Student: A histidine on a helix stands out in this site. What protein does it belong to?

Tutor: A Blastopirellula protein containing a signal transduction histidine kinase dimerisation/phosphoacceptor domain. The structures and binding outcomes we discuss are all computed, not measured.

Student: The target sequence is: MTADNGATSADAAARKEQLRQLGHDIKSYLGVVTMGFQALDGAKGDPEEFAELFGIIQEDGIKPLKQTVLDMVKLACEEE

The starting antibody Fv, with heavy (HC) and light (LC) chains each numbered sequentially, is: VH: EVQLVESGGGLVKPGGSLRLSCAASGFTFSNFAMSWVRQTPEKRLEWVATISDDGSSTYFPDSVQGRFTISRDNAKNSLYLQMNSLRAEDTAVYYCARVQQAGRFKWFDSWGQGTTVTVSS VL: DIVMTQTPLSLSVTPGQPASISCKSSQSGKKSKGAFLPNWYLQKPGQSPQLLIYLTELRESGVPDRFSGSGSGTDFTLKISRVEAEDVGVYYCLQGFFYPPTFGGGTKVEIK

Backbone model:
Amino acid sequence: MTADNGATSADAAARKEQLRQLGHDIKSYLGVVTMGFQALDGAKGDPEEFAELFGIIQEDGIKPLKQTVLDMVKLACEEE
Amino acid sequence: EVQLVESGGGLVKPGGSLRLSCAASGFTFSNFAMSWVRQTPEKRLEWVATISDDGSSTYFPDSVQGRFTISRDNAKNSLYLQMNSLRAEDTAVYYCARVQQAGRFKWFDSWGQGTTVTVSS
Amino acid sequence: DIVMTQTPLSLSVTPGQPASISCKSSQSGKKSKGAFLPNWYLQKPGQSPQLLIYLTELRESGVPDRFSGSGSGTDFTLKISRVEAEDVGVYYCLQGFFYPPTFGGGTKVEIK
Repeated sequence: MTADNGATSADAAARKEQLRQLGHDIKSYLGVVTMGFQALDGAKGDPEEFAELFGIIQEDGIKPLKQTVLDMVKLACEEE
Repeated sequence: EVQLVESGGGLVKPGGSLRLSCAASGFTFSNFAMSWVRQTPEKRLEWVATISDDGSSTYFPDSVQGRFTISRDNAKNSLYLQMNSLRAEDTAVYYCARVQQAGRFKWFDSWGQGTTVTVSS
Repeated sequence: DIVMTQTPLSLSVTPGQPASISCKSSQSGKKSKGAFLPNWYLQKPGQSPQLLIYLTELRESGVPDRFSGSGSGTDFTLKISRVEAEDVGVYYCLQGFFYPPTFGGGTKVEIK
């Protein structure tokens, strides 16, 4: 038990909530990517649908996933 | 824990107005888009309005466009729905809902208890 | 607007038995089937809706693992591996990719 437990506990709670939110976002974007690739296999005989799904995977999944991972790394490297 | 508490429902005559409020707590309100979703007496769920996290964009279905206005006060952690020119078909339980998203995919991850609006002669 | 059609409209289940609820989306014009990724809600008697599953298969925090979602294209399923008394209520699916977001009509689950 530390003498600074109150302020440290508030800072730790805020950091924990930030990590929880980022973790949830990563899970969600991975879900889009996973389900998107599943749907993409079913669309390989329709070039227009394939291209649309490919765009969804990139714009709604991979790009924001990359940004969210970078945000998590930044948070992990910051002073606690 | 996320808490959303609606208020302002009541009985109103057709053509009348009501203003609904939603008090939010347990999360950083200004980080989330917020919505109103209503449940009709037939138990159907209908999206009614969405406002962006900073309040700069609002969205409505055709059924309420021009009659309803959504607003928020991020300093007070409050969401509002102004309902004008009310019709019998607007009778419903109105829920305040927090919007979650992944890219263009959106859903409602937290809901209040609801407030009842009855539009009757 | 995308119509989300749920079947059955109601079902009675013996406690401990599985249950399965279908949600099928309408399609108008050329729209990506993989973009529906529906979410599932339970409204228990006297309560507001609560999120169970999001993006087809992801379980919300605190939701028991007896709930699972699956599907692709326009056909999606919520399964309850062993129904318990607390699972009684009306289940709704929601699609939130195509504007406007739209809910299914609901499936009432009862204990027999």

What does HC W107Y + LC L37I do?

Tutor: Predicted affinity is much lower. In CDR-H3, Tyr107 hydrogen-bonds to target His24 and Ser28, which tryptophan only grazed, and CDR-L1 Ile37 meets target Met35 as leucine did. LC Leu58 loses target Lys27, but the contacts hardly explain such a drop.

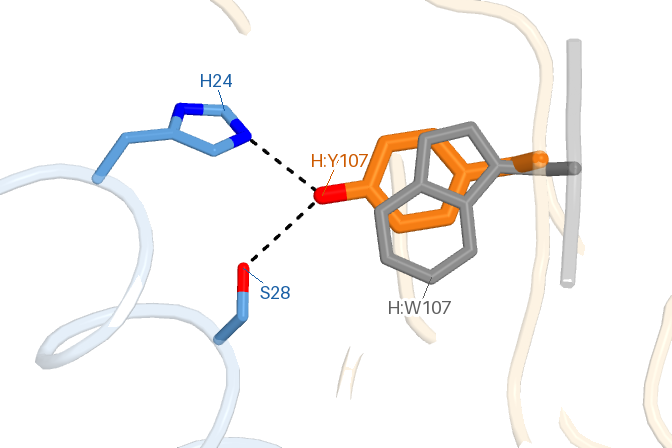
HC W107Y beside target His24 and Ser28, with the old side chain gray, the new one orange and target residues blue. These views use one predicted model apiece and draw its polar contacts as dashes; the description keeps to bonds found in a majority of the models.

Student: And LC S32P + Y54R?

Tutor: This is a predicted gain and becomes the current lead. CDR-L1 Pro32 extends serine's contact with target Glu52 to Glu49, Leu53 and Ile56. Framework Arg54 still lies against target His24, now hydrogen-bonding to it and Ser28. Proline's nonpolar ring and arginine's long reach may both help.

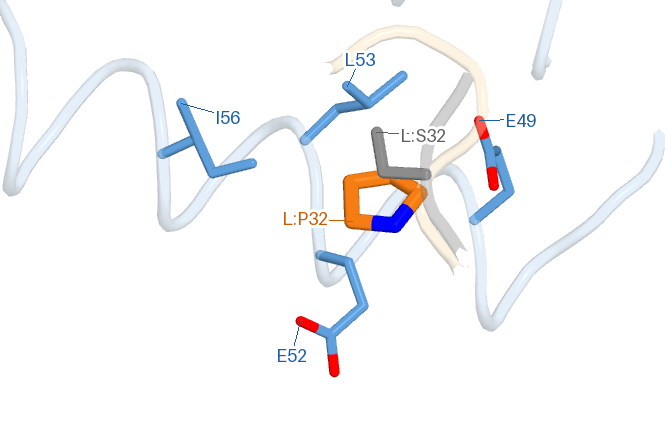
LC S32P with target Glu49, Glu52, Leu53 and Ile56.

Student: What about LC G34F + F97Y?

Tutor: It ranks lower than the current lead. CDR-L1 Phe34 trades glycine's backbone hydrogen bond to target Glu49 for packing on Ala39 and Leu53. CDR-L3 Tyr97 keeps target Ile56 and hydrogen-bonds to Asp60. LC Pro32 loses most of its packing, perhaps displaced by the added bulk.

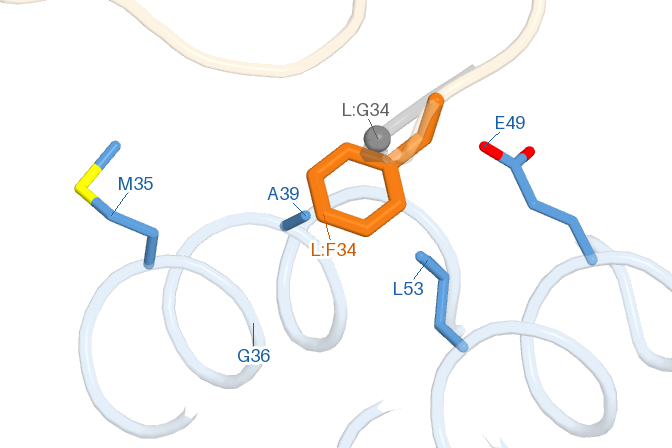
LC G34F with target Met35, Gly36, Ala39, Glu49 and Leu53.

Student: How does HC R104L + LC A35F + LC T56F fare?

Tutor: It comes out far behind in the prediction. CDR-H3 Leu104 touches target Asp60 without arginine's salt bridge or backbone hydrogen bond. CDR-L1 Phe35 covers much more of the target's nonpolar patch than alanine, while CDR-L2 Phe56 meets target Met35 as threonine did. The lost charge pair is a plausible cause.

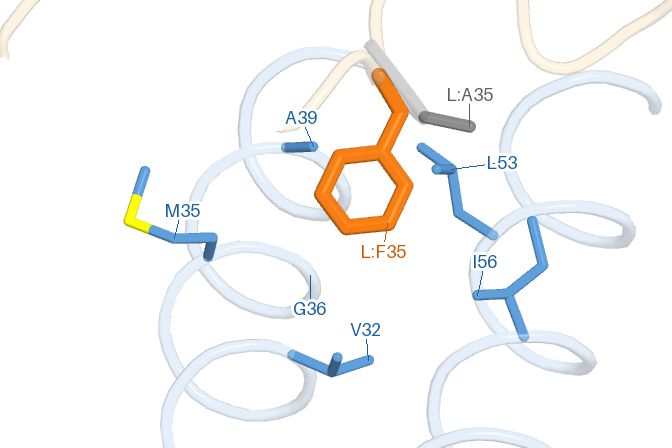
LC A35F with target Val32, Met35, Gly36, Ala39, Leu53 and Ile56.

Student: And LC K31R + L37W, both in CDR-L1?

Tutor: Predicted affinity is higher, so both mutations join the current lead. Arg31 keeps lysine's salt bridges to target Asp46 and Glu48 and adds Glu49. Trp37 spreads from target Met35 onto Val32, Gly36 and Ile56. Arginine seems suited to the clustered acids, and the broad indole to the nonpolar surface.

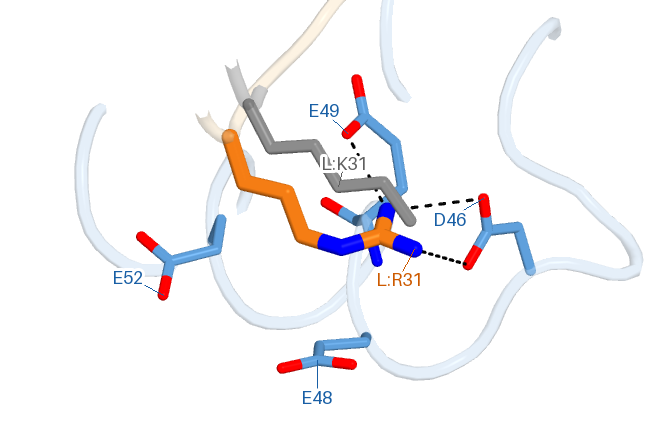
LC K31R with target Asp46, Glu48, Glu49 and Glu52.

Student: What happens with HC Q101E + LC K33R + LC F98Q?

Tutor: The combination is predicted to be beneficial and is carried forward. CDR-L1 Arg33 keeps the backbone hydrogen bond to target Glu49 and adds a salt bridge to Asp46, though LC Arg31 loses its bridge to Glu49. Positions 101 in CDR-H3 and 98 in CDR-L3 make no lasting contact before or after. HC Gln100 gains a hydrogen bond to target Gln21, so indirect effects may contribute.

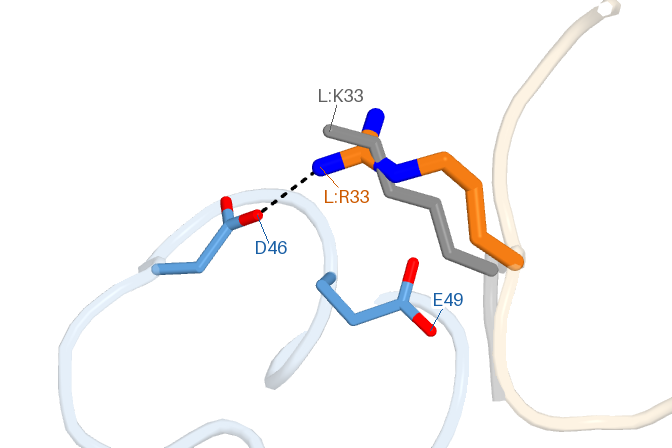
LC K33R with target Asp46 and Glu49.

Student: What of HC G103K + R104Y in CDR-H3?

Tutor: That is a large predicted loss. Lys103 forms a salt bridge to target Glu59 and contacts Asp60, which glycine only brushed. Tyr104 packs against target Ile56 and Asp60 but cannot keep arginine's salt bridge. Moving the charge along the loop apparently does not compensate.

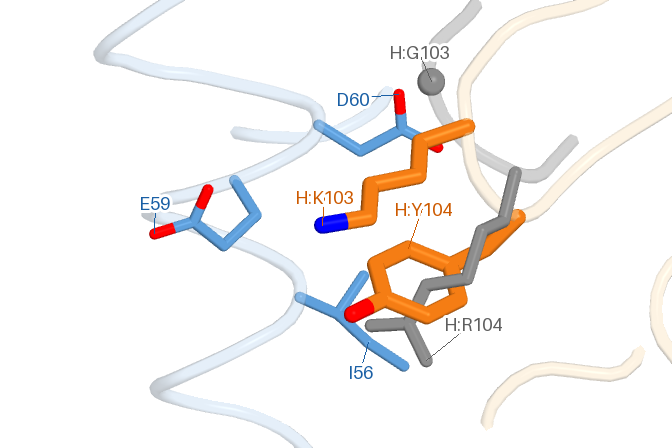
HC R104Y and G103K with target Ile56, Glu59 and Asp60.

Student: And HC Q100H + A102N, in the same loop?

Tutor: This mutant ranks lower. His100 gives up glutamine's hydrogen bond to target Gln21 and its packing on His24. Asn102 keeps target Tyr29 but loses Ser28, perhaps fitting less snugly than the small alanine.

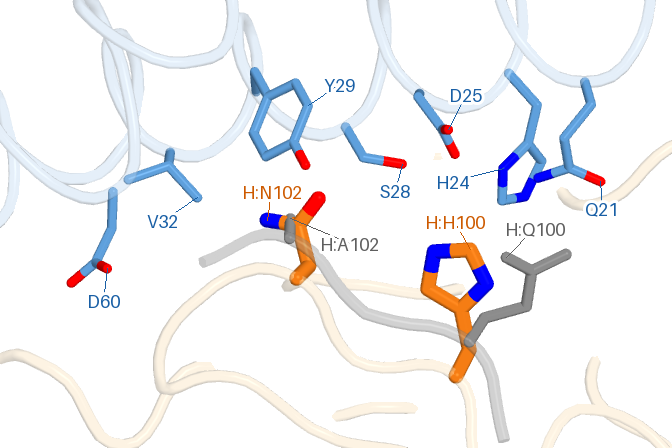
HC A102N and Q100H with target Gln21, His24, Asp25, Ser28, Tyr29, Val32 and Asp60.

Student: How about HC F105G + LC R31F?

Tutor: Predicted affinity falls sharply. Glycine in CDR-H3 abandons the ring's contacts with target Val32, Ile56 and Asp60, probably leaving a gap. LC Phe31 rests on target Glu52, without the salt bridges to Asp46 and Glu48.

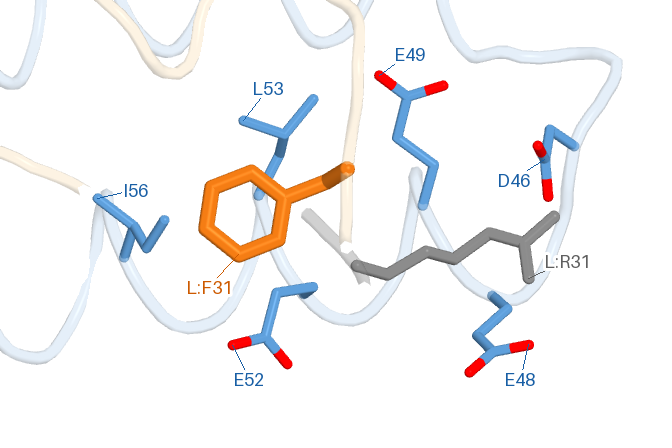
LC R31F with target Asp46, Glu48, Glu49, Glu52, Leu53 and Ile56.

Student: And tyrosine at both positions, HC F105Y + LC R31Y?

Tutor: That is predicted to be neutral, and the current lead stays. HC Tyr105 retains target Val32 and Ile56, while LC Tyr31 also trades the salt bridges for target Glu52. Those bridges therefore look dispensable, suggesting that the previous mutant suffers mainly from the missing HC ring.

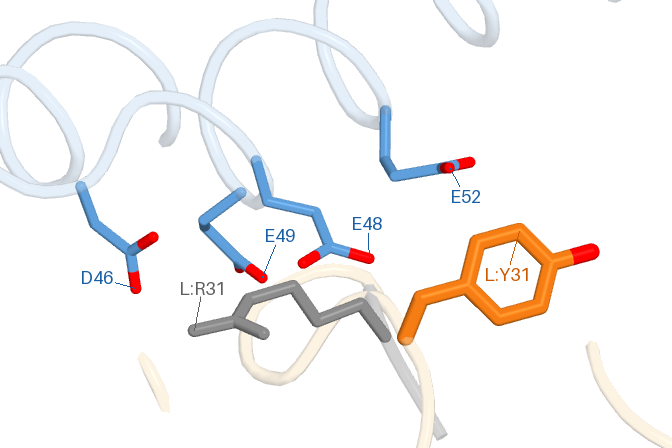
LC R31Y with target Asp46, Glu48, Glu49 and Glu52.

Student: What does HC S57D + LC P32S + LC R54Y do?

Tutor: It ranks far lower. Position 57 in CDR-H2 stays clear of the target. The LC mutations restore starting residues: Ser32 loses target Glu52 and Ile56, and Tyr54 touches Ser28 without arginine's hydrogen bonds to it and His24. This supports the earlier pair without separating their contributions.

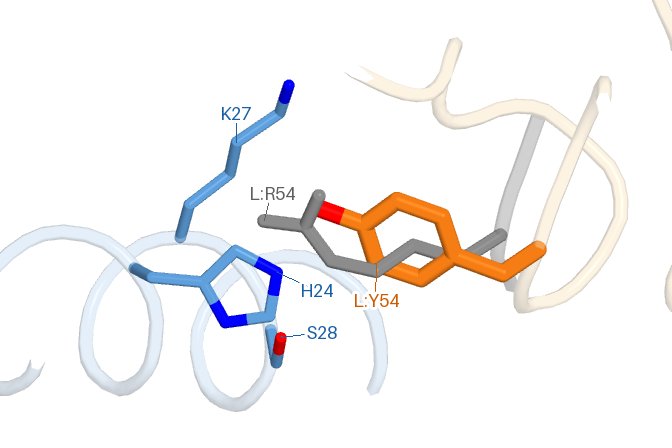
LC R54Y with target His24, Lys27 and Ser28.

Student: And HC G103S + LC R31Y + LC R54N?

Tutor: The prediction puts it far behind. HC Ser103 adds a hydrogen bond to target Asp60, and LC Tyr31 drops the salt bridges, merely skimming target Glu52. LC Asn54 still bonds to target Ser28 but seems too short for His24. Since Tyr31 appears in the neutral mutant, losing His24 is the likelier cost.

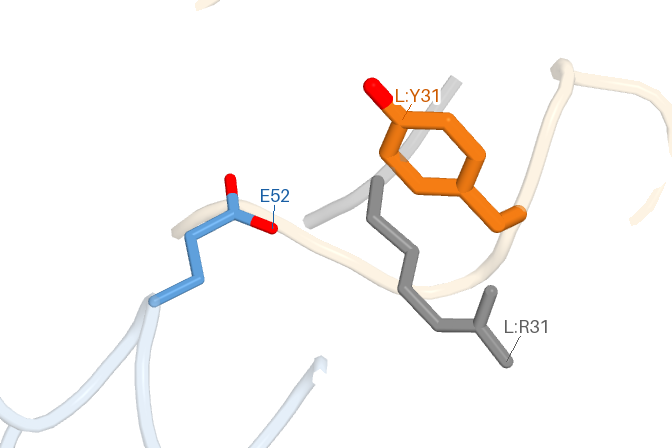
LC R31Y with target Glu52, the old binder laid onto the new pose.

Student: What about HC F105R + LC G34L?

Tutor: The pair is predicted to be strongly deleterious. HC Arg105 scarcely reaches target Ile56 and leaves Val32 and Asp60, while HC Arg104 loosens on Asp60. LC Leu34 keeps the backbone bond to target Glu49 and adds Glu52. A charged side chain probably replaces the ring poorly on this greasy surface.

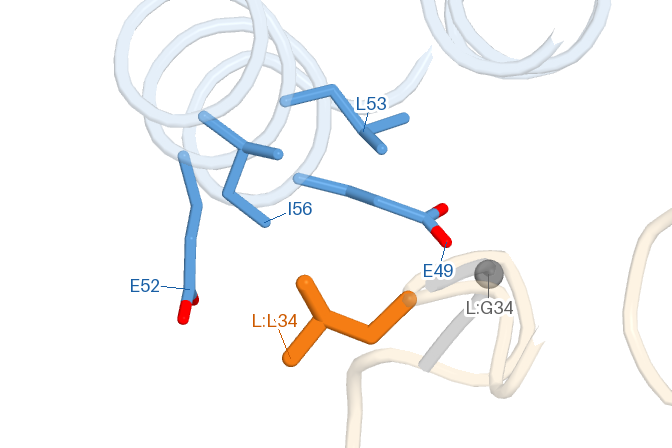
LC G34L with target Glu49, Glu52, Leu53 and Ile56.

Student: And HC A102V + LC P32T?

Tutor: Predicted affinity is far lower. HC Val102 meets target Ser28 and Tyr29 as alanine does. LC Thr32 loses proline's hold on target Glu52 and Ile56, and its loop neighbours lose their backbone bonds to Glu49. Proline may be holding that loop in shape.

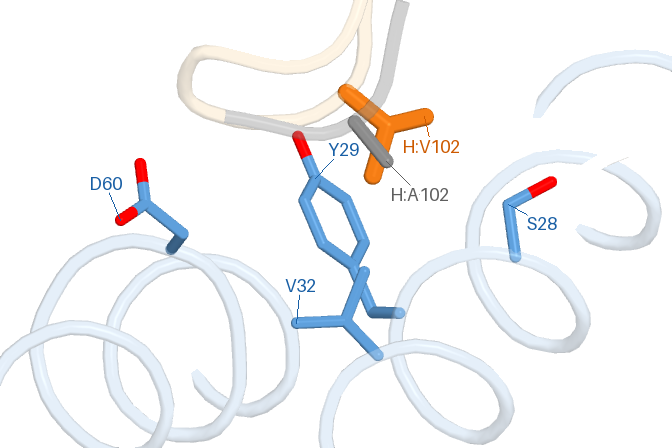
HC A102V with target Ser28, Tyr29, Val32 and Asp60.

Student: How does LC P32T + L58F compare?

Tutor: It shows a large predicted loss. Here Thr32 contacts target Glu49 and Leu53 and hydrogen-bonds to Glu52, but misses Ile56. CDR-L2 Phe58 settles on target Gly31, Thr34 and Met35, where leucine had little contact. LC Arg31 loses its salt bridges, again hinting at a rearranged loop.

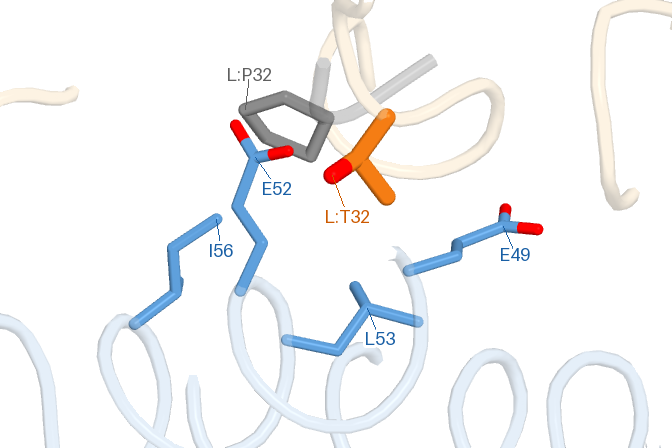
LC P32T with target Glu49, Glu52, Leu53 and Ile56.

Student: Which design is best overall?

Tutor: The current lead, carrying HC Q101E and LC K31R + S32P + K33R + L37W + Y54R + F98Q. It ranks far higher than the start, with a confidently predicted interface.

Its sequence is: VH: EVQLVESGGGLVKPGGSLRLSCAASGFTFSNFAMSWVRQTPEKRLEWVATISDDGSSTYFPDSVQGRFTISRDNAKNSLYLQMNSLRAEDTAVYYCARVQEAGRFKWFDSWGQGTTVTVSS VL: DIVMTQTPLSLSVTPGQPASISCKSSQSGKRPRGAFWPNWYLQKPGQSPQLLIRLTELRESGVPDRFSGSGSGTDFTLKISRVEAEDVGVYYCLQGFQYPPTFGGGTKVEIK

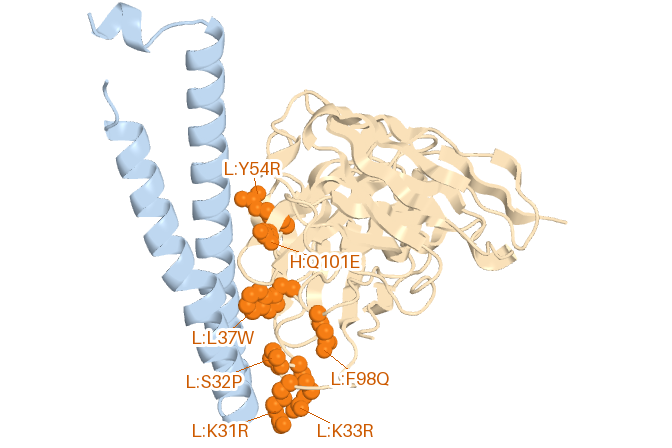
The whole final complex, target pale blue and binder pale orange, with side chains that differ from the start as orange spheres.

Student: So what does this target want?

Tutor: The predictions favor covering its nonpolar patch around Val32, Met35 and Ile56 with an aromatic ring at HC 105, plus LC Trp37 and Pro32. Around that, they favor HC Arg104 against target Asp60, LC Arg54 hydrogen-bonding to target His24 and Ser28, and HC Gln100 against target Gln21. Arginines at LC 31 and 33 complement the acidic stretch beginning at target Asp46, although tyrosine appears tolerated at 31.

Because these mutations come in groups, individual roles remain inferences. Still, the predictions argue against removing HC Arg104's charge or the neighbouring ring, replacing LC Pro32 or Arg54, and enlarging HC Ala102, HC Gly103 or LC Gly34.